# A nanobody against HigA, one mutation at a time

The target is the killer suppression protein HigA from Gordonia namibiensis, and the binder is a nanobody (VHH). Every structure here is a computed model of the two together, and every binding outcome is a prediction drawn from such models, not a measurement.

Target sequence: MIVRYGSGKDRKLASDMKLARRDLGDQQAKGLAKRIKQLESADTLGDVFPPAPGKWHWLTGDRAGQAAGTIKDGLRLIIEPNNGEENPPRDATVVTVVEVSEHYEKRR

Starting nanobody: EVQLQASGGGLVQAGGSLRLSCAASRSTSVIYRRGWYRQAPGKQRELVASITRAGNTEYPDSVKGRFAISRDNAENTVYLQMNSLKPEDTAVYYCNTSLLFRDDFWGQGTQVTVSS

In silico complex, binder last:
């Protein structure tokens, strides 16, 4: 899939392992890179959901329409599909990275 | 959505010390860098100190050895210890929080005035 970022700084942090290790530490930088590579290698957003690794799932509440995948030690990569209202989110071929979060908004 | 509250500024004589603090509101967003910047009238905002999530610090040569950034993760607060203050350190000091994949958040600023 095409993975979009809000800025060039964000793109560099997602792709430059030296910078990511400096800012996040070694384990979290590796975990982030693994989730990003999974997104880039998948054909559609639906392909990253279980049984694929990463425990990808839909969020609810204020984050409805966003999905989360596990990075490391309670950190999660939050993404949103770049699809129209007419298209199923699982068929998205473009996703935008929203943030990294330490907790679910809801337990599910 | 991260709210920053900076404090600890004021008037001090040259050679004196101040300690700034910046509390951040709790958020589930991951902070990868926290820092202090300053801006004097007619000048551009400049980095004074930063600390990353991994614990790496950065200082410009103008303050290295005199200023120290530290953090208290339990209180979600960063501090700037400023020693051996000089009149050229007079500026508004801003705290900053950098979030992964999101825009930075900035505090209101606190005035530091160093008299000769």
């Amino acid at each position: 899939m095409i993975v979009r970022y809000g800025s060039g700084k964000d793109r560099k942090l997602a792709s430059d392992m030296k910078l990511a290790r400096r800012d996040l530490g070694d384990q979290q930088a590796k975990g982030l890179a693994k989730r990003i590579k999974q997104l880039e290698s998948a054909d559609t957003l639906g392909d990253v959901f279980p049984p694929a690794p990463g425990k990808w799932h839909w969020l609810t509440g204020d984050r409805a329409g966003q999905a989360a995948g596990t990075i490391k030690d309670g950190l999660r990569l939050i993404i949103e599909p770049n699809n129209g209202e007419e298209n199923p989110p699982r068929d998205a071929t473009v996703v935008t990275v929203v943030e990294v979060s330490e907790h679910y908004e809801k337990r599910r | 959505e991260v709210q920053l509250q900076a404090s600890g500024g004021g008037l001090v004589q040259a050679g004196g010390s101040l300690r700034l603090s910046c509390a951040a509101s709790r958020s589930t967003s991951v902070i990868y860098r926290r820092g202090w910047y300053r801006q004097a009238p007619g000048k551009q905002r400049e980095l004074v100190a930063s600390i990353t999530r991994a614990g790496n610090t950065e200082y410009p040569d103008s303050v290295k050895g005199r200023f120290a950034i530290s953090r208290d993760n339990a209180e979600n607060t960063v501090y700037l210890q400023m020693n051996s203050l000089k009149p050229e350190d007079t500026a508004v000091y801003y705290c900053n929080t950098s979030l992964l994949f999101r825009d930075d958040f900035w505090g209101q600023g606190t005035q530091v005035t160093v008299s000769s």

Residues are numbered sequentially along each chain, not by an antibody scheme. The starting design meets HigA with all three binding loops. In CDR1, T28 and V30 form backbone hydrogen bonds with target E102 and V100. CDR2 lies against the helix carrying target R22, D23 and L24. In CDR3, L100 and F101 rest on largely hydrophobic surface, while R102 and D104 form salt bridges with target E99 and K9.

Trial 1. F101L replaces a CDR3 phenylalanine that touches target Y5, D10, A14, L32, V97, E99 and V100. The variant is predicted to bind more weakly than the starting design and is dropped. Its placement is uncertain, but leucine probably fills this site between helices and strands less completely than a broad aromatic ring.

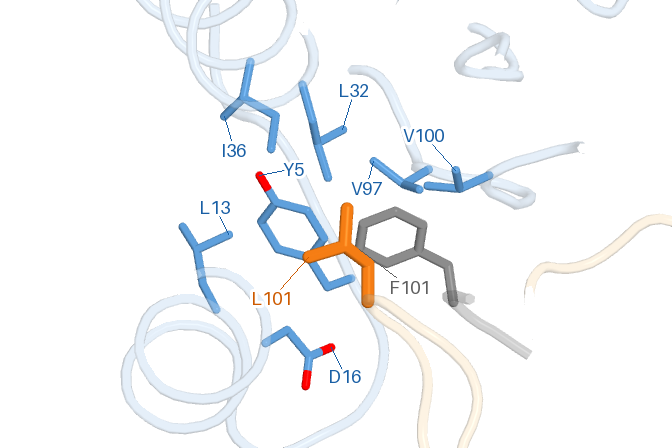
F101L, with the old side chain in gray, the new one in orange and target residues, including Y5, L32, V97 and V100, in blue. Here and below, any dashes link polar atoms that lie close in one sampled model; the text goes by what most predictions agree on, which may be fewer bonds.

Trial 2. R33I puts isoleucine in place of a CDR1 arginine that sits near the like charge of target R22. Predicted binding is greatly reduced, so arginine stays. No reliable arrangement of the complex emerges, and the starting contacts do not explain why removing an apparent repulsion costs so much.

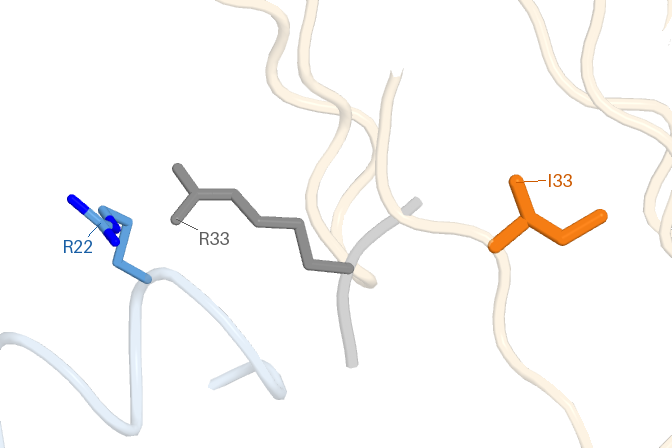
R33I, laid onto the earlier design's pose, beside target R22.

Trial 3. Y32E exchanges the CDR1 tyrosine resting against target D23 for glutamate. It scores below the starting design and is set aside. The model cannot place it with confidence, though repulsion between the new carboxylate and the target's aspartate is a plausible cause.

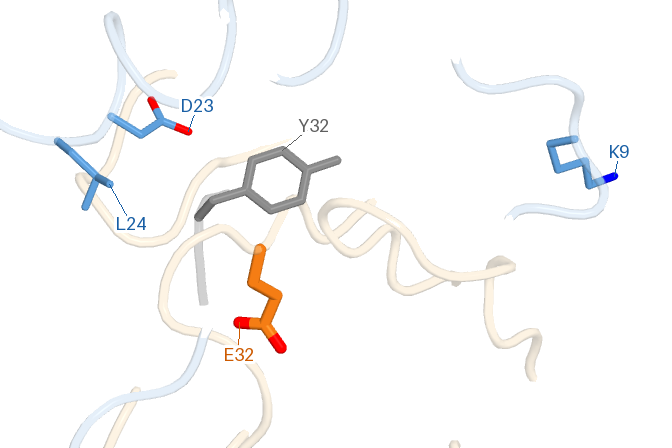
Y32E with target K9, D23 and L24.

Trial 4. S29Y introduces a large ring where a CDR1 serine hydrogen-bonds to target E99. Predicted binding is reduced, and serine is retained. The new contacts are uncertain. Tyrosine also has a hydroxyl, but may hold it too far from the backbone to do the same job.

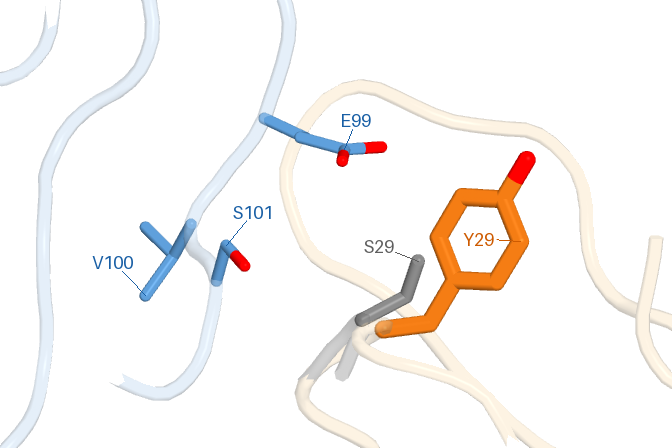
S29Y alongside target E99, V100 and S101.

Trial 5. N56Q lengthens a CDR2 amide that hydrogen-bonds to the backbone of target R22. Predicted binding is essentially unchanged, and the mutation is not kept. Glutamine finds no stable partner, and binder T52 and R53 lose hydrogen bonds too. New contacts elsewhere, including binder T28 with target R63 and binder Y32 with target L19, may compensate.

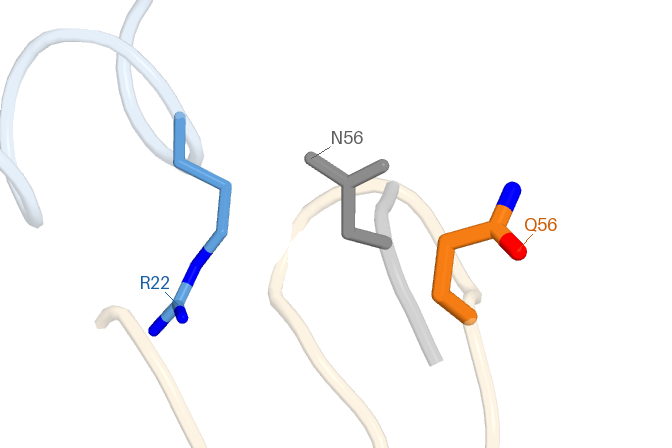
N56Q next to target R22.

Trial 6. A54I enlarges a CDR2 alanine whose backbone bonds to that of target D23. The variant scores about level with the starting design, which stays. Isoleucine lies against target D23 and L24, and CDR3 gains contacts with target D16, but binder positions 52, 53 and 54 lose hydrogen bonds. The added packing seems only to offset the lost polar contacts.

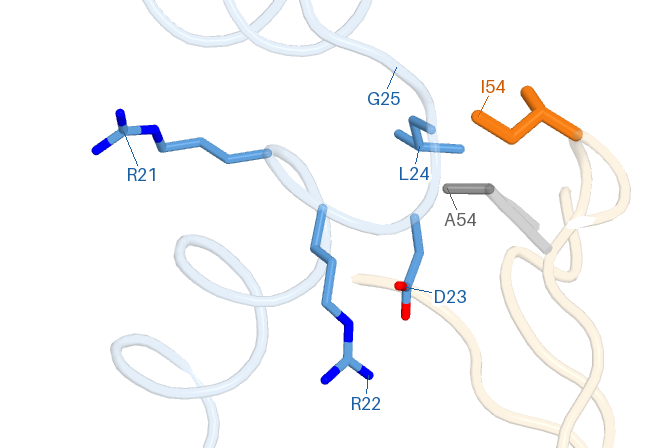
A54I with the target stretch from R21 to G25.

Trial 7. F101Y adds a hydroxyl to the CDR3 ring nestled among target Y5, L32, V97 and V100. This version is predicted to bind more weakly and is discarded. Its geometry is not dependable, but a polar group would likely be costly to bury among such hydrophobic neighbors.

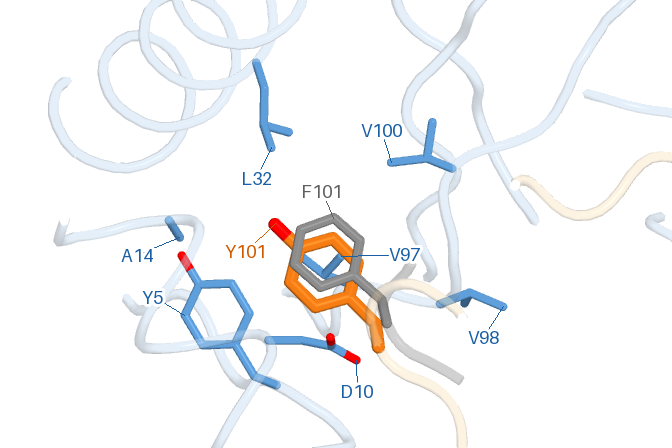
F101Y among target residues including Y5, D10, L32 and V100.

Trial 8. F101I substitutes isoleucine for the same ring, which spans from target A14 to V97 and V100. It scores far below the starting design, so phenylalanine remains. No trustworthy contacts can be read. Hydrophobicity alone appears insufficient, and branching next to the backbone may fit even less well than leucine's shape.

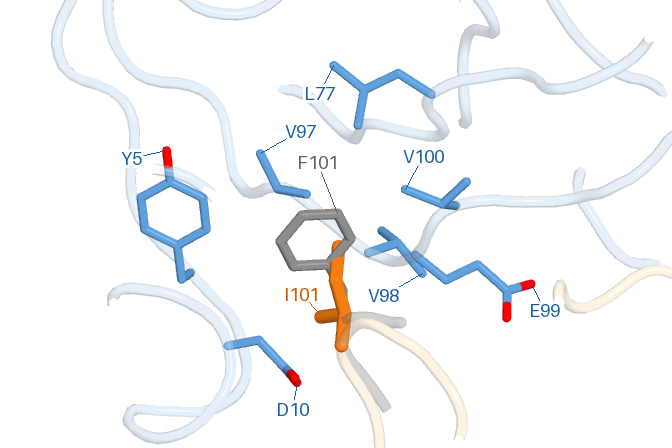
F101I with target residues including Y5, L77, V97 and V100.

Trial 9. T28N changes a CDR1 threonine whose backbone pairs with that of target E102. The variant is predicted to bind more tightly and becomes the best design so far, carrying N28 forward. The backbone bond persists, while binder Y32 gains packing and a hydrogen bond with target D10, and binder L99 gains a backbone hydrogen bond to target K9. The benefit may be indirect, with asparagine letting the loops settle differently.

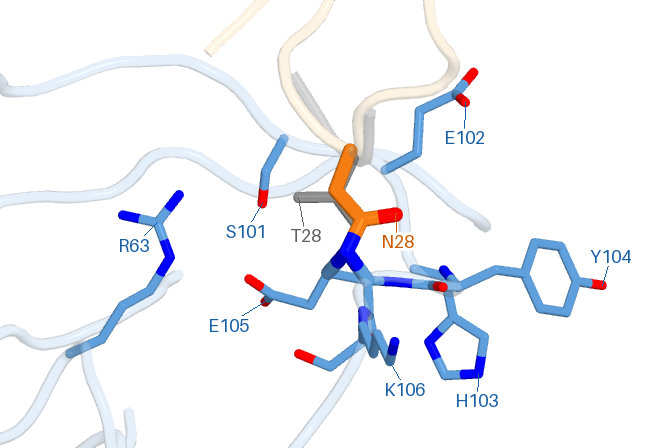
T28N with target R63 and S101 through K106.

Trial 10. S29D places a negative charge where the binder's serine hydrogen-bonds to target E99. Predicted binding is reduced relative to the T28N design, and the mutation is dropped. The hydrogen bond gives way to two neighboring acids, a change that a new salt bridge from binder R33 to target D23 apparently cannot offset. Together with S29Y, this suggests a preference for a small, neutral residue.

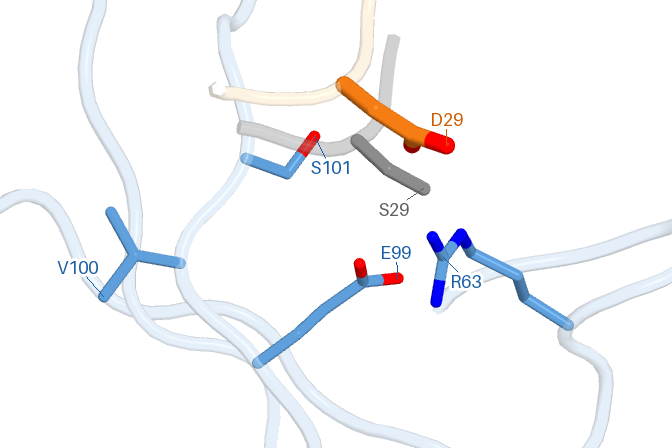
S29D near target R63, E99, V100 and S101.

Trial 11. T52H replaces a CDR2 threonine that touches target D23 and hydrogen-bonds to the backbone of target R22. It scores below the best design so far and is not kept. Histidine bonds to target D23 instead, while binder Y32 loses its contacts with target D10 and L13. The bulkier ring may shift how the neighboring loop sits.

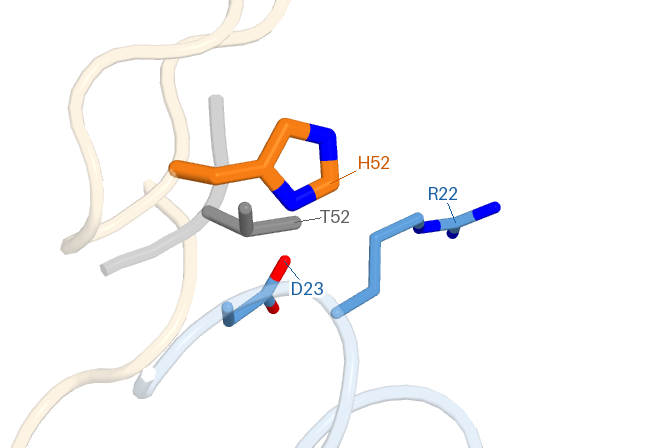
T52H beside target R22 and D23.

Trial 12. F101T puts a small polar residue in place of the CDR3 ring, at a position that now adds backbone hydrogen bonds with target S7 and D10 to its hydrophobic contacts. Predicted binding falls sharply, and phenylalanine stays. The complex cannot be modeled confidently. Threonine branches like isoleucine and presumably leaves even more of the site empty.

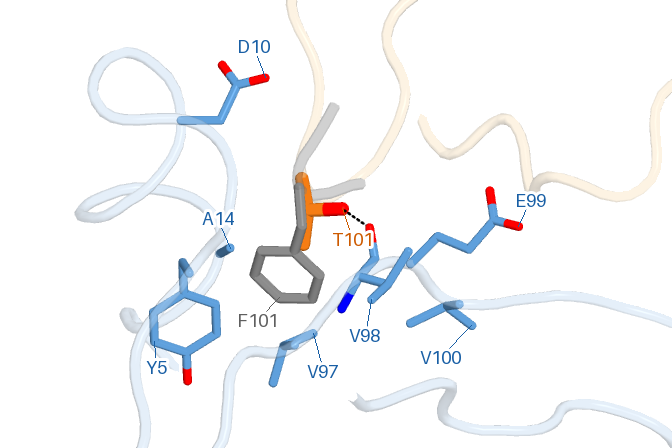
F101T with target residues including Y5, D10, A14 and V100.

Trial 13. N28Q extends the binder's asparagine by one carbon, at the position that pairs backbones with target E102. Predicted binding is about the same, so N28 remains. Glutamine preserves that bond, as is reasonable for a contact that does not use the side chain.

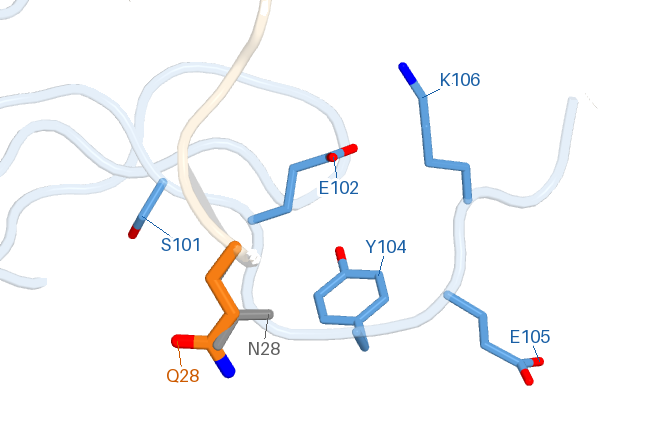
N28Q with target S101, E102, Y104, E105 and K106.

Trial 14. Y32D swaps in aspartate for the CDR1 tyrosine, which now hydrogen-bonds to target D10 and lies against target D10, L13 and D23. The variant is predicted to bind much more weakly and is rejected. Its position on HigA is unresolved, but as with glutamate, an acid is probably repelled by the two target aspartates.

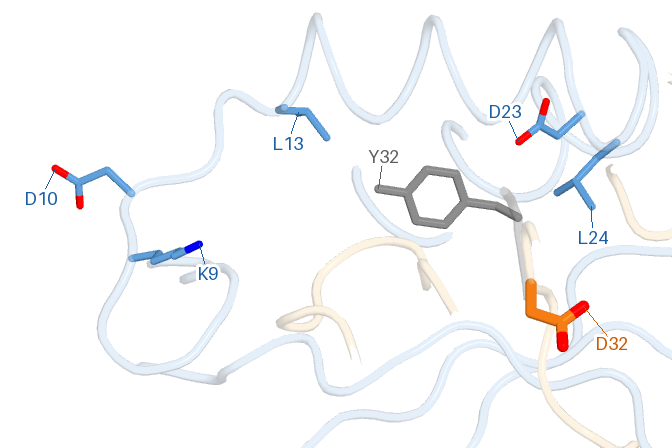
Y32D amid target K9, D10, L13, D23 and L24.

Trial 15. L100V shortens a CDR3 leucine that touches target L13, L24 and V100. It scores roughly even with the best design so far, and leucine is retained. The new valine still reaches target L13 and V100, though not L24. Binder F101 picks up target L77, while CDR3 loses backbone hydrogen bonds. This position seems to tolerate a smaller hydrophobic residue.

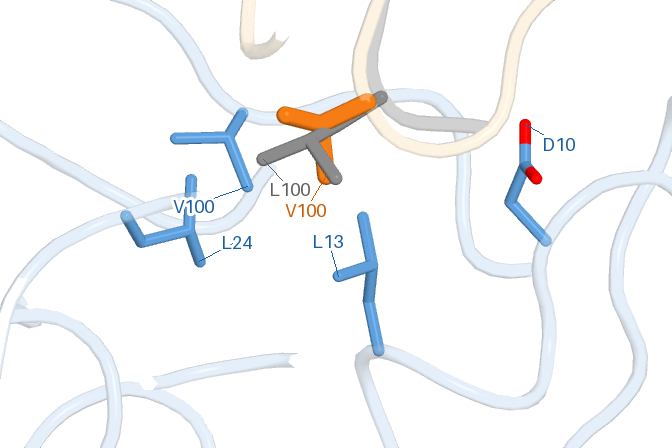
Binder mutation L100V with target D10, L13, L24 and V100.

Trial 16. D104L trades the CDR3 aspartate that forms a salt bridge with target K9 for leucine. Predicted binding is reduced, so aspartate stays. Leucine makes no lasting contact, binder L99 loses its bond to target K9, and binder Y32 parts from target D10. The charge pair likely helps hold the nanobody against this helix.

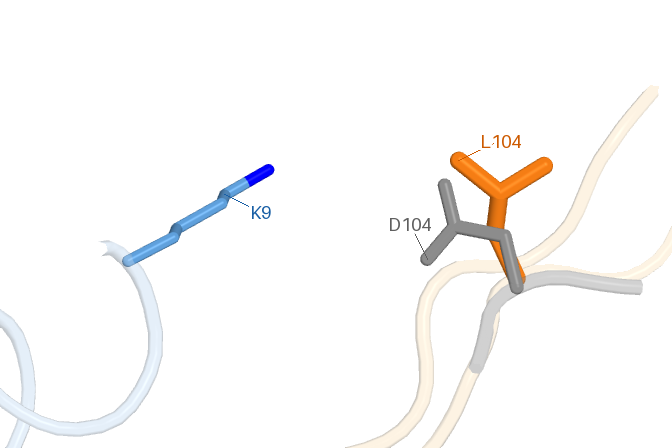
D104L beside target K9.

Trial 17. Y32R brings arginine to the CDR1 position where tyrosine touches target D10, L13 and D23 and hydrogen-bonds to the first of these. Predicted binding is greatly improved, and Y32R joins T28N in the best design so far. Arginine keeps all three packing partners and forms salt bridges with both aspartates, despite the nearby positive charge of target R22. Binder R33 also pairs with target D23, and binder S98 bonds to target K9. Charge complementarity is the likely reason, and it would also explain why both acids fare poorly here.

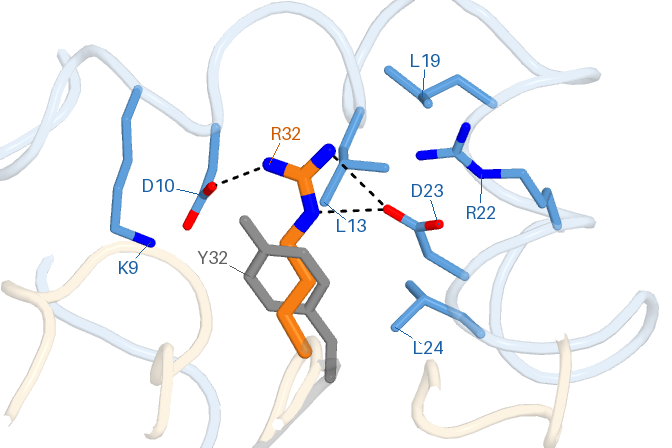
Y32R among target residues including D10, L13, R22 and D23.

Trial 18. S29K puts lysine in place of the CDR1 serine that hydrogen-bonds to target E99. It scores far below the best design so far and is dropped. Lysine does form a salt bridge with target E99, but it also approaches target R63, and binder R32 ends up near target K9. With target charges of both signs nearby, the site may suit a small, neutral residue better than a charged or bulky one.

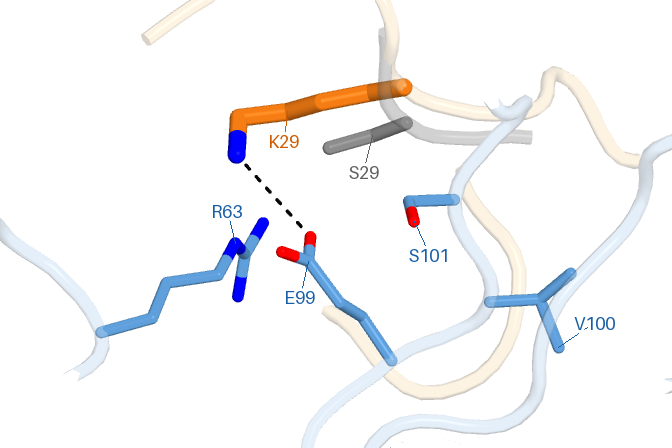
S29K near target R63, E99, V100 and S101.

The best design overall carries T28N and Y32R. It is predicted to bind much more tightly than the starting nanobody, and its interface is modeled with confidence.

Final nanobody: EVQLQASGGGLVQAGGSLRLSCAASRSNSVIRRRGWYRQAPGKQRELVASITRAGNTEYPDSVKGRFAISRDNAENTVYLQMNSLKPEDTAVYYCNTSLLFRDDFWGQGTQVTVSS

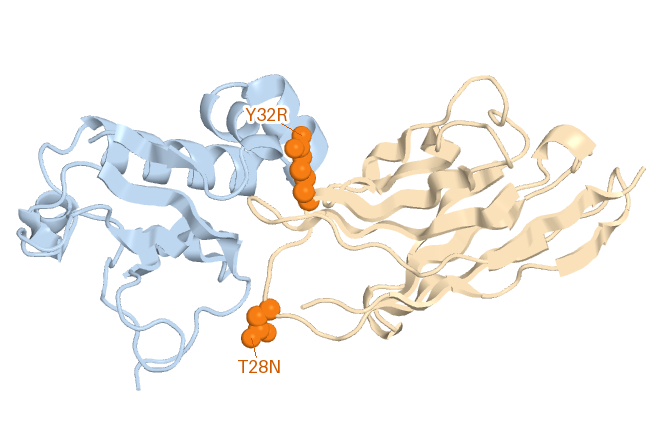
The whole final complex, with HigA in pale blue, the nanobody in pale orange and the side chains from T28N and Y32R as orange spheres.

Against this face of HigA, the predictions favor two features above all. One is arginine at binder position 32, bridging target D10 and D23. The other is phenylalanine at binder position 101, seated among target Y5, L32, V97 and V100. In support, they favor binder D104 opposite target K9, binder R33 near target D23, a compact threonine at binder position 52, and binder S29 beside target E99. Binder position 28 bonds through its backbone and does better with asparagine than threonine, with glutamine about as good. Binder positions 54, 56 and 100 each tolerate the one substitution tried, without a predicted gain.

On the binder, the predictions argue against acids at position 32, smaller or more polar replacements at 101, bulk or charge at 29, histidine at 52, and hydrophobic substitutes for the charges at 33 and 104. They favor a new charge when it suits the whole neighborhood, since one added salt bridge can still come with weaker predicted binding.